# Design review: a minibinder against ferrous iron transport protein A

The target is ferrous iron transport protein A from Clostridia, a small protein associated with bacterial iron uptake. The site lies mainly on its β-strands and a connecting loop, where arginines border nonpolar side chains.

Target sequence: MTDTILPLSQLPNGAAGTIKYLTAQGQVRRHLLDLGLVAGSRIESIRRSPAGDPTAFNIRGAIIALRNEDADQIFITIDKTMEGKNECHR

Starting design, 91 residues: SRYRAERIEIAIGNLTPAQRRIAREALRVLRRVLRDVDVRAWVEIDGRGIFIFLESPDGYAAAVVVDINRPFDADEFVARLNRQLDRLYDN

Computed backbone of the complex, before any changes:
Amino acid sequence: MTDTILPLSQLPNGAAGTIKYLTAQGQVRRHLLDLGLVAGSRIESIRRSPAGDPTAFNIRGAIIALRNEDADQIFITIDKTMEGKNECHR
Amino acid sequence: SRYRAERIEIAIGNLTPAQRRIAREALRVLRRVLRDVDVRAWVEIDGRGIFIFLESPDGYAAAVVVDINRPFDADEFVARLNRQLDRLYDN
């Protein structure tokens, strides 16, 4: 009850969260799931592109890029222990 | 071929001499790999890393991050770049 669910596109740089669900359907949903964007997975926001879009994320050690239109279809809770910083962990 | 102009944009922050050497090596390899590939690239480099964003003409995106504080491994970097490029063109 105390955890707020928000779109992945709103995860601040350096912050991490846990994926709760996706609203994407069809082939878009399959693509996102293939990237490891499944419920229960931890995801960290690394850096927004200098062009303004996309944003790079770390999902269980893999680096992926998602545009806002895709990240808006992924919903997360933000981790209470915000130990992540605006750093590369690879 | 005319769509190849200005395909790689680079922004570099403050770096130590060791980080600058790693950045130069990474950029040289990146330019070589992207020479004949139809993608746009945006690169941001600072003391936290080398952040590379790739975009296909159809708008698909990928990213590669290089640790600027560890010895540069060109073969691994090329492998990662090629894997990301394959994914951009296989969708």

All structures and binding effects here are computed, not measured, and may be mistaken.

At the start, binder Glu44 and Asp46 form salt bridges with target Arg47, and binder Glu55 forms one with target Arg67. The binder's Trp42, Phe51 and Phe53 cover the target from Ile46 to Ala51, while its Ala61 and Val65 meet target Pro54 and Ile63, respectively. All edits are to the binder.

## 1. Ala61→Pro and Val65→Lys

Together, Ala61→Pro and Val65→Lys give a predicted loss against the starting design. The loop proline keeps target Pro54 and adds Ala65 and Arg67, while Lys65, in strand 4, still meets target Ile63. A charge beside that nonpolar residue may be costly, but this mutant cannot separate the edits.

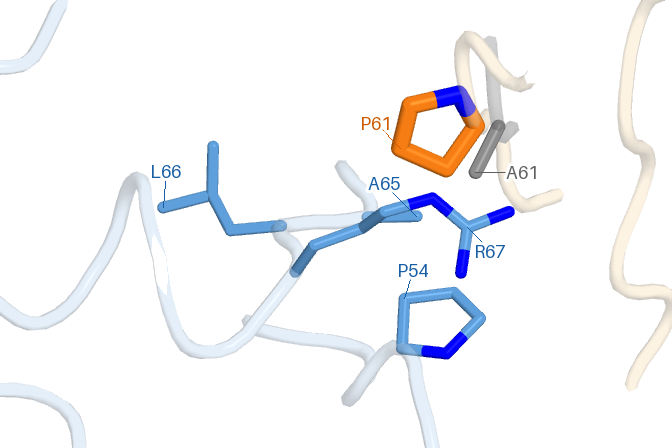
Ala61→Pro, with the old side chain gray, the new one orange, and target Pro54, Ala65, Leu66 and Arg67 blue. Dashes in these pictures mark polar contacts in a single prediction; a bond that most other predictions lack is treated as absent in the text.

## 2. Phe53→Leu

Phe53→Leu brings a large predicted loss. From strand 3, the phenylalanine spans target Arg47 through Pro50 and reaches Ala56; with leucine, the binder has no reliable placement. The smaller side chain probably cannot replace the ring's broad, flat surface.

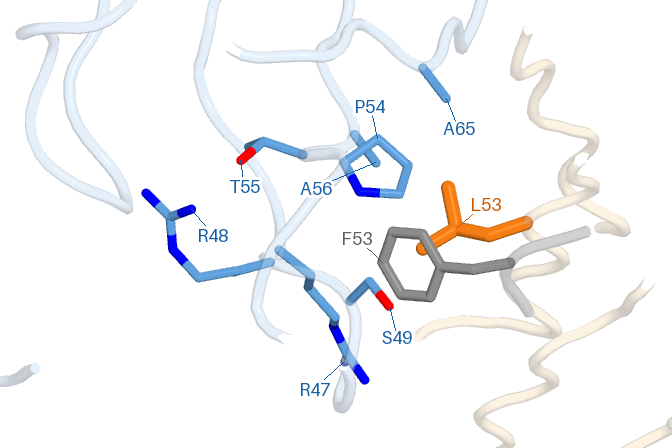
Phe53→Leu among target Arg47, Arg48, Ser49 and Ala56.

## 3. Glu55→Tyr

A large predicted loss follows Glu55→Tyr in strand 3. The edit removes the salt bridge to target Arg67 and leaves the modelled complex uncertain. The contacts cannot tell whether the missing charge or something particular to tyrosine is responsible.

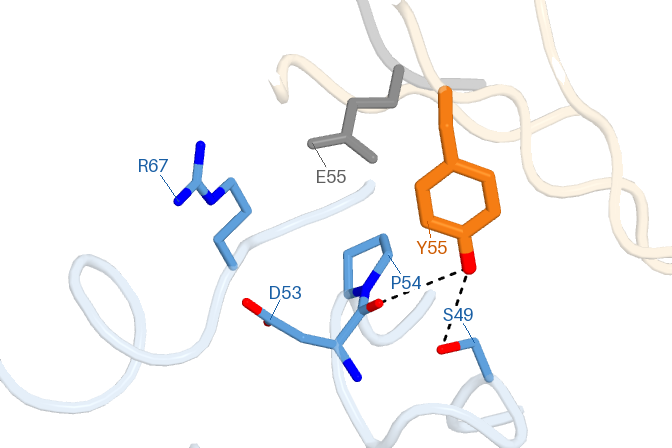
Glu55→Tyr near target Asp53, Pro54 and Arg67.

## 4. Phe53→Glu

For Phe53→Glu, the predicted loss is large. The ring that covered target Arg47 through Pro50 is gone, and no convincing complex emerges. Despite the nearby arginines, this position appears to need packing surface more than an opposite charge.

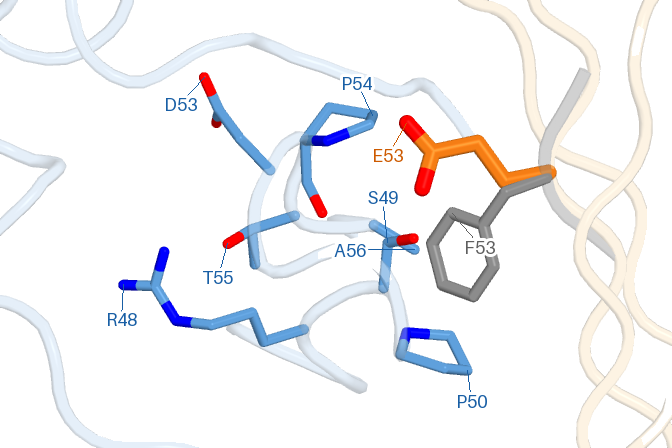
Phe53→Glu overlaid on the earlier pose, beside target Arg48, Ser49, Pro50 and Ala56.

## 5. Ala63→Met and Val65→Ile

Pairing Ala63→Met with Val65→Ile in strand 4 produces a large predicted loss. In the current lead, Ala63 grazes target Ala56, Ile63, Ile64 and Ala65, and Val65 rests on target Ile63. The mutant cannot be placed with confidence. Crowding is plausible, though either edit could cause it.

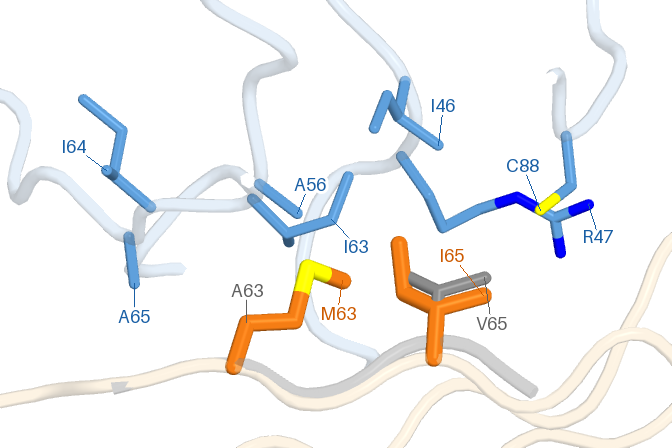
Ala63→Met and Val65→Ile overlaid on the earlier pose, facing target Ala56, Ile63, Ile64 and Ala65.

## 6. Glu44→Phe

The Glu44→Phe mutant shows a large predicted loss. The strand 2 glutamate lies against target Pro50 and pairs with Arg47, whereas phenylalanine yields no dependable binding geometry. A neutral ring probably cannot make up for that charge pairing.

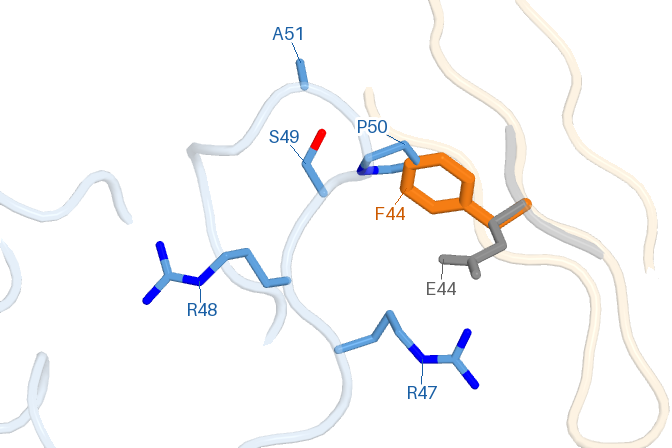
Glu44→Phe overlaid on the earlier pose, near target Arg47 and Pro50.

## 7. Ala62→Pro

Ala62→Pro leads to a large predicted loss. Alanine only brushes target Ala65, yet replacing it leaves the binder's placement unresolved. Proline lacks a backbone amide hydrogen and restricts backbone angles, so it may distort strand 4.

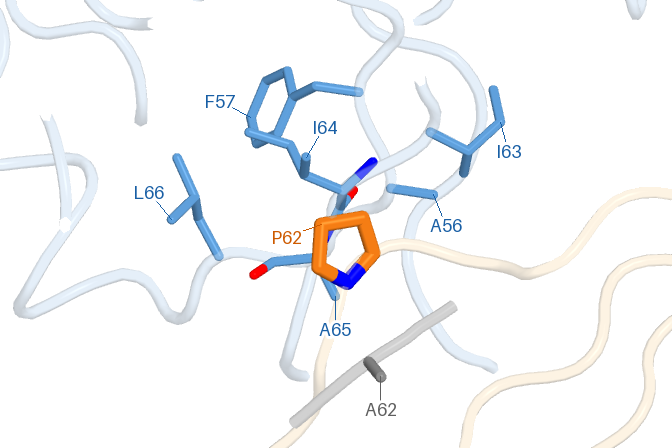
Ala62→Pro overlaid on the earlier pose, alongside target Ile64, Ala65 and Leu66.

## 8. Ala61→Met

With Ala61→Met, the result is a predicted loss. The loop alanine sits against target Pro54, and the mutant's model is too uncertain to assign new contacts. A long, flexible side chain may fit this spot poorly.

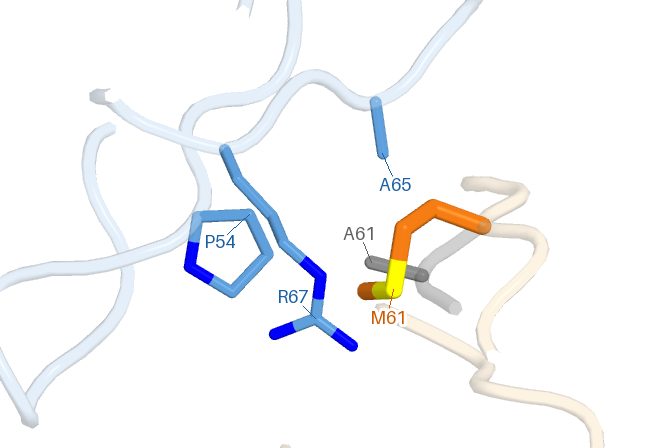
Ala61→Met near target Pro54, Ala65 and Arg67.

## 9. Ala11→Lys

Ala11→Lys gives a predicted gain, and the mutant becomes the current lead. The strand 1 alanine makes no consistent target contact, while the longer lysine just reaches target Pro50. So light a touch does not fully explain the gain.

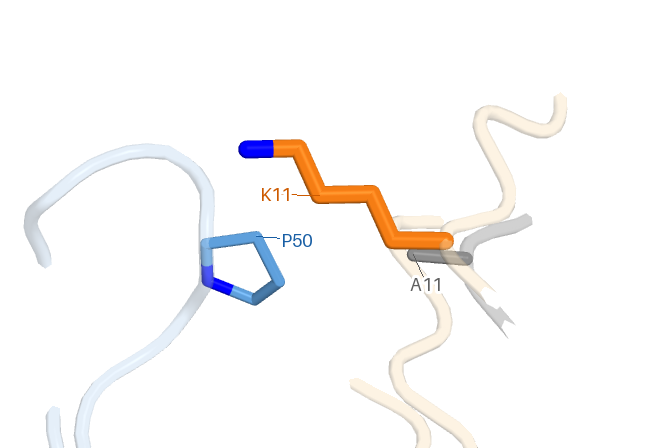
Ala11→Lys beside target Pro50.

## 10. Ala63→Met

Made alone on the current lead, Ala63→Met causes a large predicted loss. Alanine's faint contacts with target Ala56, Ile63 and Ala65 give way to an ill-defined complex. Methionine's long side chain seems hard to accommodate here, which could also account for mutant 5.

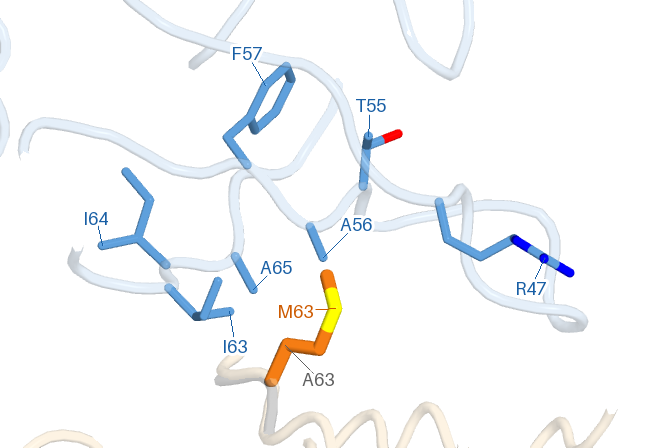
Ala63→Met overlaid on the earlier pose, facing target Ala56, Ile63 and Ala65.

## 11. Ala61→Pro

A predicted gain comes with Ala61→Pro, which is carried forward. Alanine meets only target Pro54; proline also reaches Ala65 and Arg67, and binder Trp42 picks up target Pro50. The compact ring may add packing while stiffening the loop. This points to Val65→Lys as the liability in mutant 1, although that design also lacks Lys11.

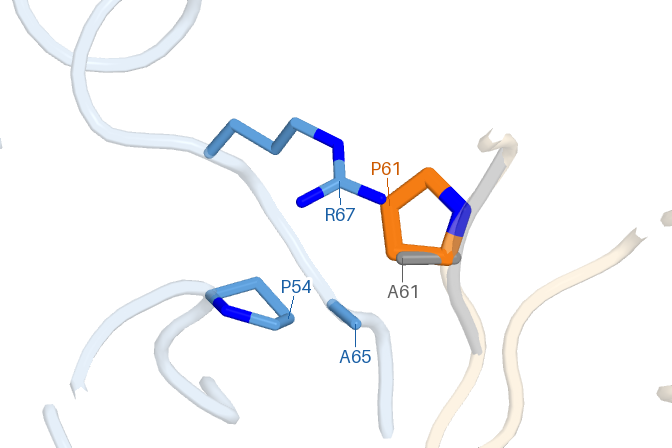
Ala61→Pro with target Pro54, Ala65 and Arg67.

## 12. Phe51→Met and Pro61→Val

Combining Phe51→Met and Pro61→Val results in a predicted loss. Met51, in strand 3, keeps target Ile46 and Arg47 and adds Ala56, while Val61 retains proline's partners. Binder Phe53 trades target Arg47 for Thr55. Lost aromatic surface or a looser loop could be responsible, but the contacts do not settle it.

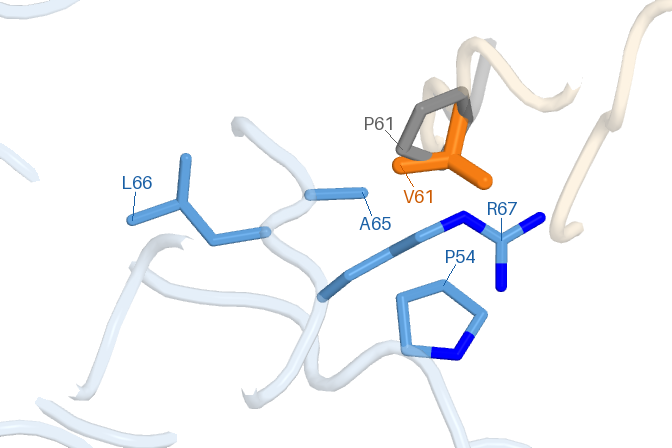
Pro61→Val near target Pro54, Ala65 and Arg67.

## 13. Trp42→Glu

Trp42→Glu yields a predicted gain and joins the current lead. The strand 2 tryptophan lies against target Pro50 and Ala51. Glutamate keeps the Pro50 contact and forms hydrogen bonds to target Ser49 and the Ala51 backbone. This loop seems better served by a polar partner than by a bulky ring.

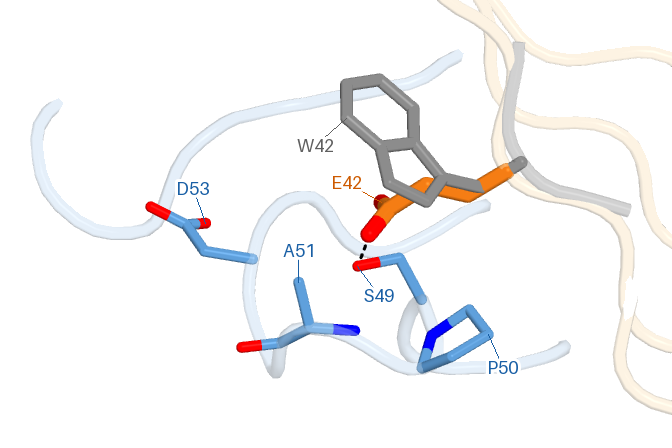
Trp42→Glu beside target Ser49, Pro50 and Ala51.

## 14. Glu42→Gln and Phe53→Ile

The mutant carrying Glu42→Gln and Phe53→Ile suffers a large predicted loss. Gln42 keeps the hydrogen bonds and adds one to the target's Asp53 backbone, but its packing shifts from Pro50 to Ser49. Ile53 meets only target Ser49 and Pro54, giving up most of the ring's footprint.

New contacts elsewhere, including binder Tyr60 with target His31, do not compensate. Mutants 2 and 4 make position 53 the likelier cause, though it is not isolated here.

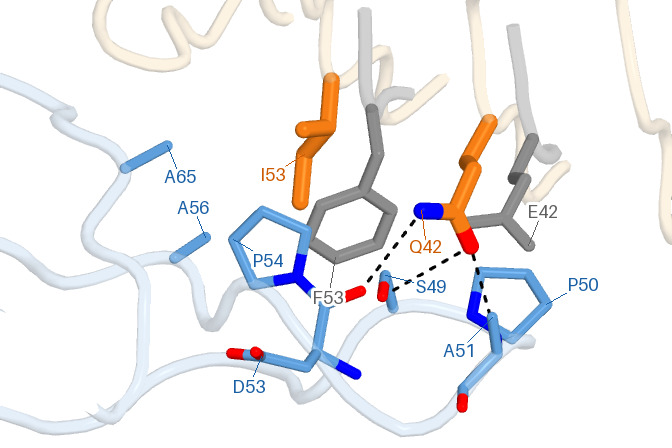
Phe53→Ile and Glu42→Gln among target Ser49, Pro50, Ala51, Asp53 and Pro54.

## 15. Glu44→Asp and Glu55→Phe

Glu44→Asp and Glu55→Phe together deliver a predicted gain, and both are kept. The shorter acid preserves the salt bridge to target Arg47 and contacts Pro50. Position 55 exchanges its salt bridge to target Arg67 for packing against Pro54. Binder Lys11 settles onto target Pro50 and binder Phe53 reaches target Pro54, while Glu42 loses its hydrogen bond to target Ala51.

Neither edit can take sole credit, but the Arg67 salt bridge is evidently dispensable in this setting. The contrast with tyrosine in mutant 3 could reflect its hydroxyl or the other edits now present.

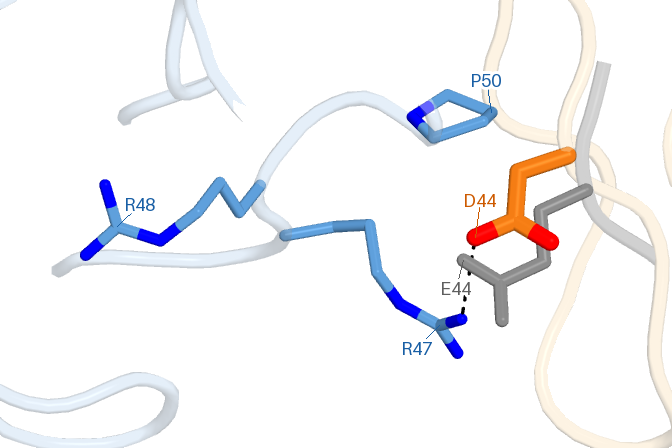
Glu44→Asp near target Arg47, Arg48 and Pro50.

## 16. Asp44→Pro

Asp44→Pro registers a predicted loss. Proline still touches target Arg47 and Pro50 but cannot form the salt bridge, and binder Phe53 loses target Pro50. As in mutant 6, the acid seems to matter, though proline may also disturb the strand.

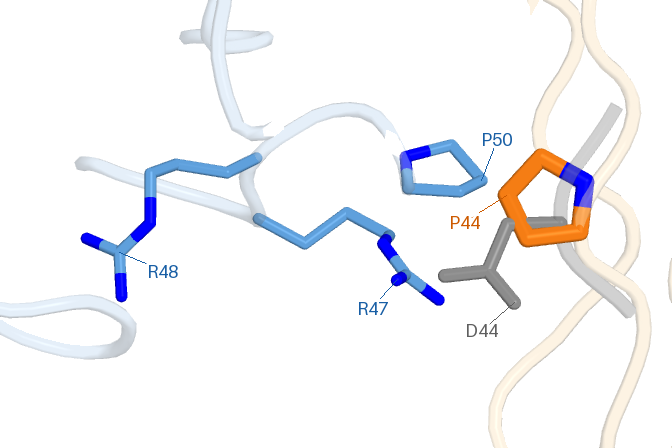
Asp44→Pro beside target Arg47, Arg48 and Pro50.

## 17. Ala63→Ile

Ala63→Ile leaves predicted binding essentially unchanged and is not kept. Isoleucine sits against target Ile63, Ile64 and Ala65, which alanine only skims. Binder Glu42 regains target Pro50 and the Ala51 hydrogen bond, while binder Phe53 gains target Ala65 but loses Arg47 and Thr55. These shifts may cancel out. Since a β-branched residue fits, methionine's problem is probably shape more than bulk.

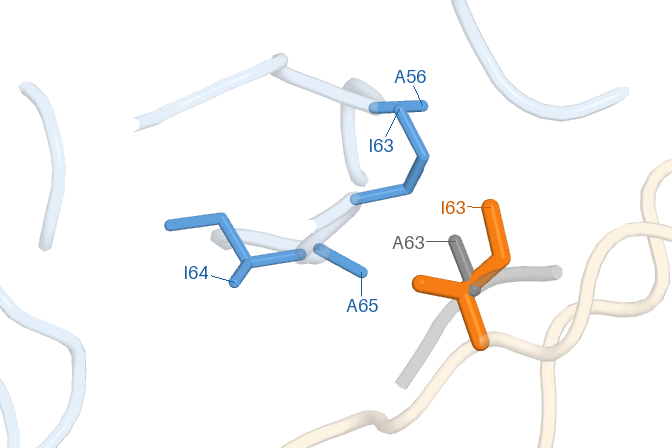
Ala63→Ile facing target Ala56, Ile63, Ile64 and Ala65.

## The final design

The best design is mutant 15, a large predicted gain over the start, with a confidently modelled interface. It carries Ala11→Lys, Trp42→Glu, Glu44→Asp, Glu55→Phe and Ala61→Pro.

Final sequence: SRYRAERIEIKIGNLTPAQRRIAREALRVLRRVLRDVDVRAEVDIDGRGIFIFLFSPDGYPAAVVVDINRPFDADEFVARLNRQLDRLYDN

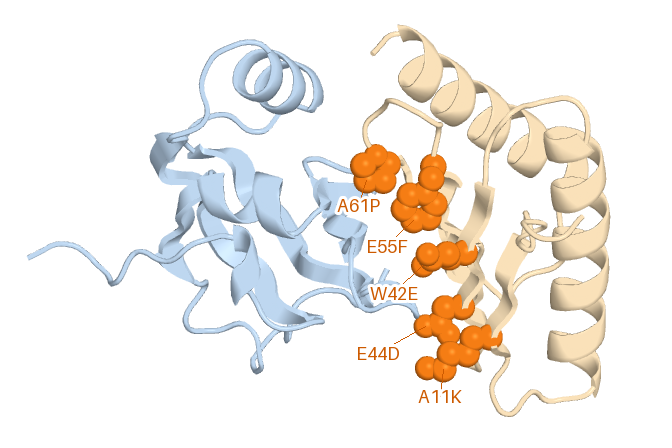
The final complex, with the target pale blue, the binder pale orange, and side chains that differ from the start as orange spheres.

## What this target wants from a binder

The predictions favor an aromatic center with polar partners beside it. Binder Phe53 covers target Arg47 through Pro50 and Pro54 through Ala56, flanked by binder Phe51 on target Ile46 and Arg47. An acid at binder position 44 pairs with target Arg47, as does the unedited Asp46, and glutamate at 42 hydrogen-bonds to target Ser49.

Around target Pro54, the models favor proline at binder position 61 and support phenylalanine at 55, tested only together with Asp44. Binder Lys11 adds contact with target Pro50. Alanine or isoleucine suits binder position 63, and valine is the best-supported choice at 65.

On the binder, the predictions argue against replacing Phe53, removing the acid at 44, placing methionine at 61 or 63, and putting proline at strand positions 44 or 62. Tyrosine at 55 and, less certainly, lysine at 65 are also disfavored.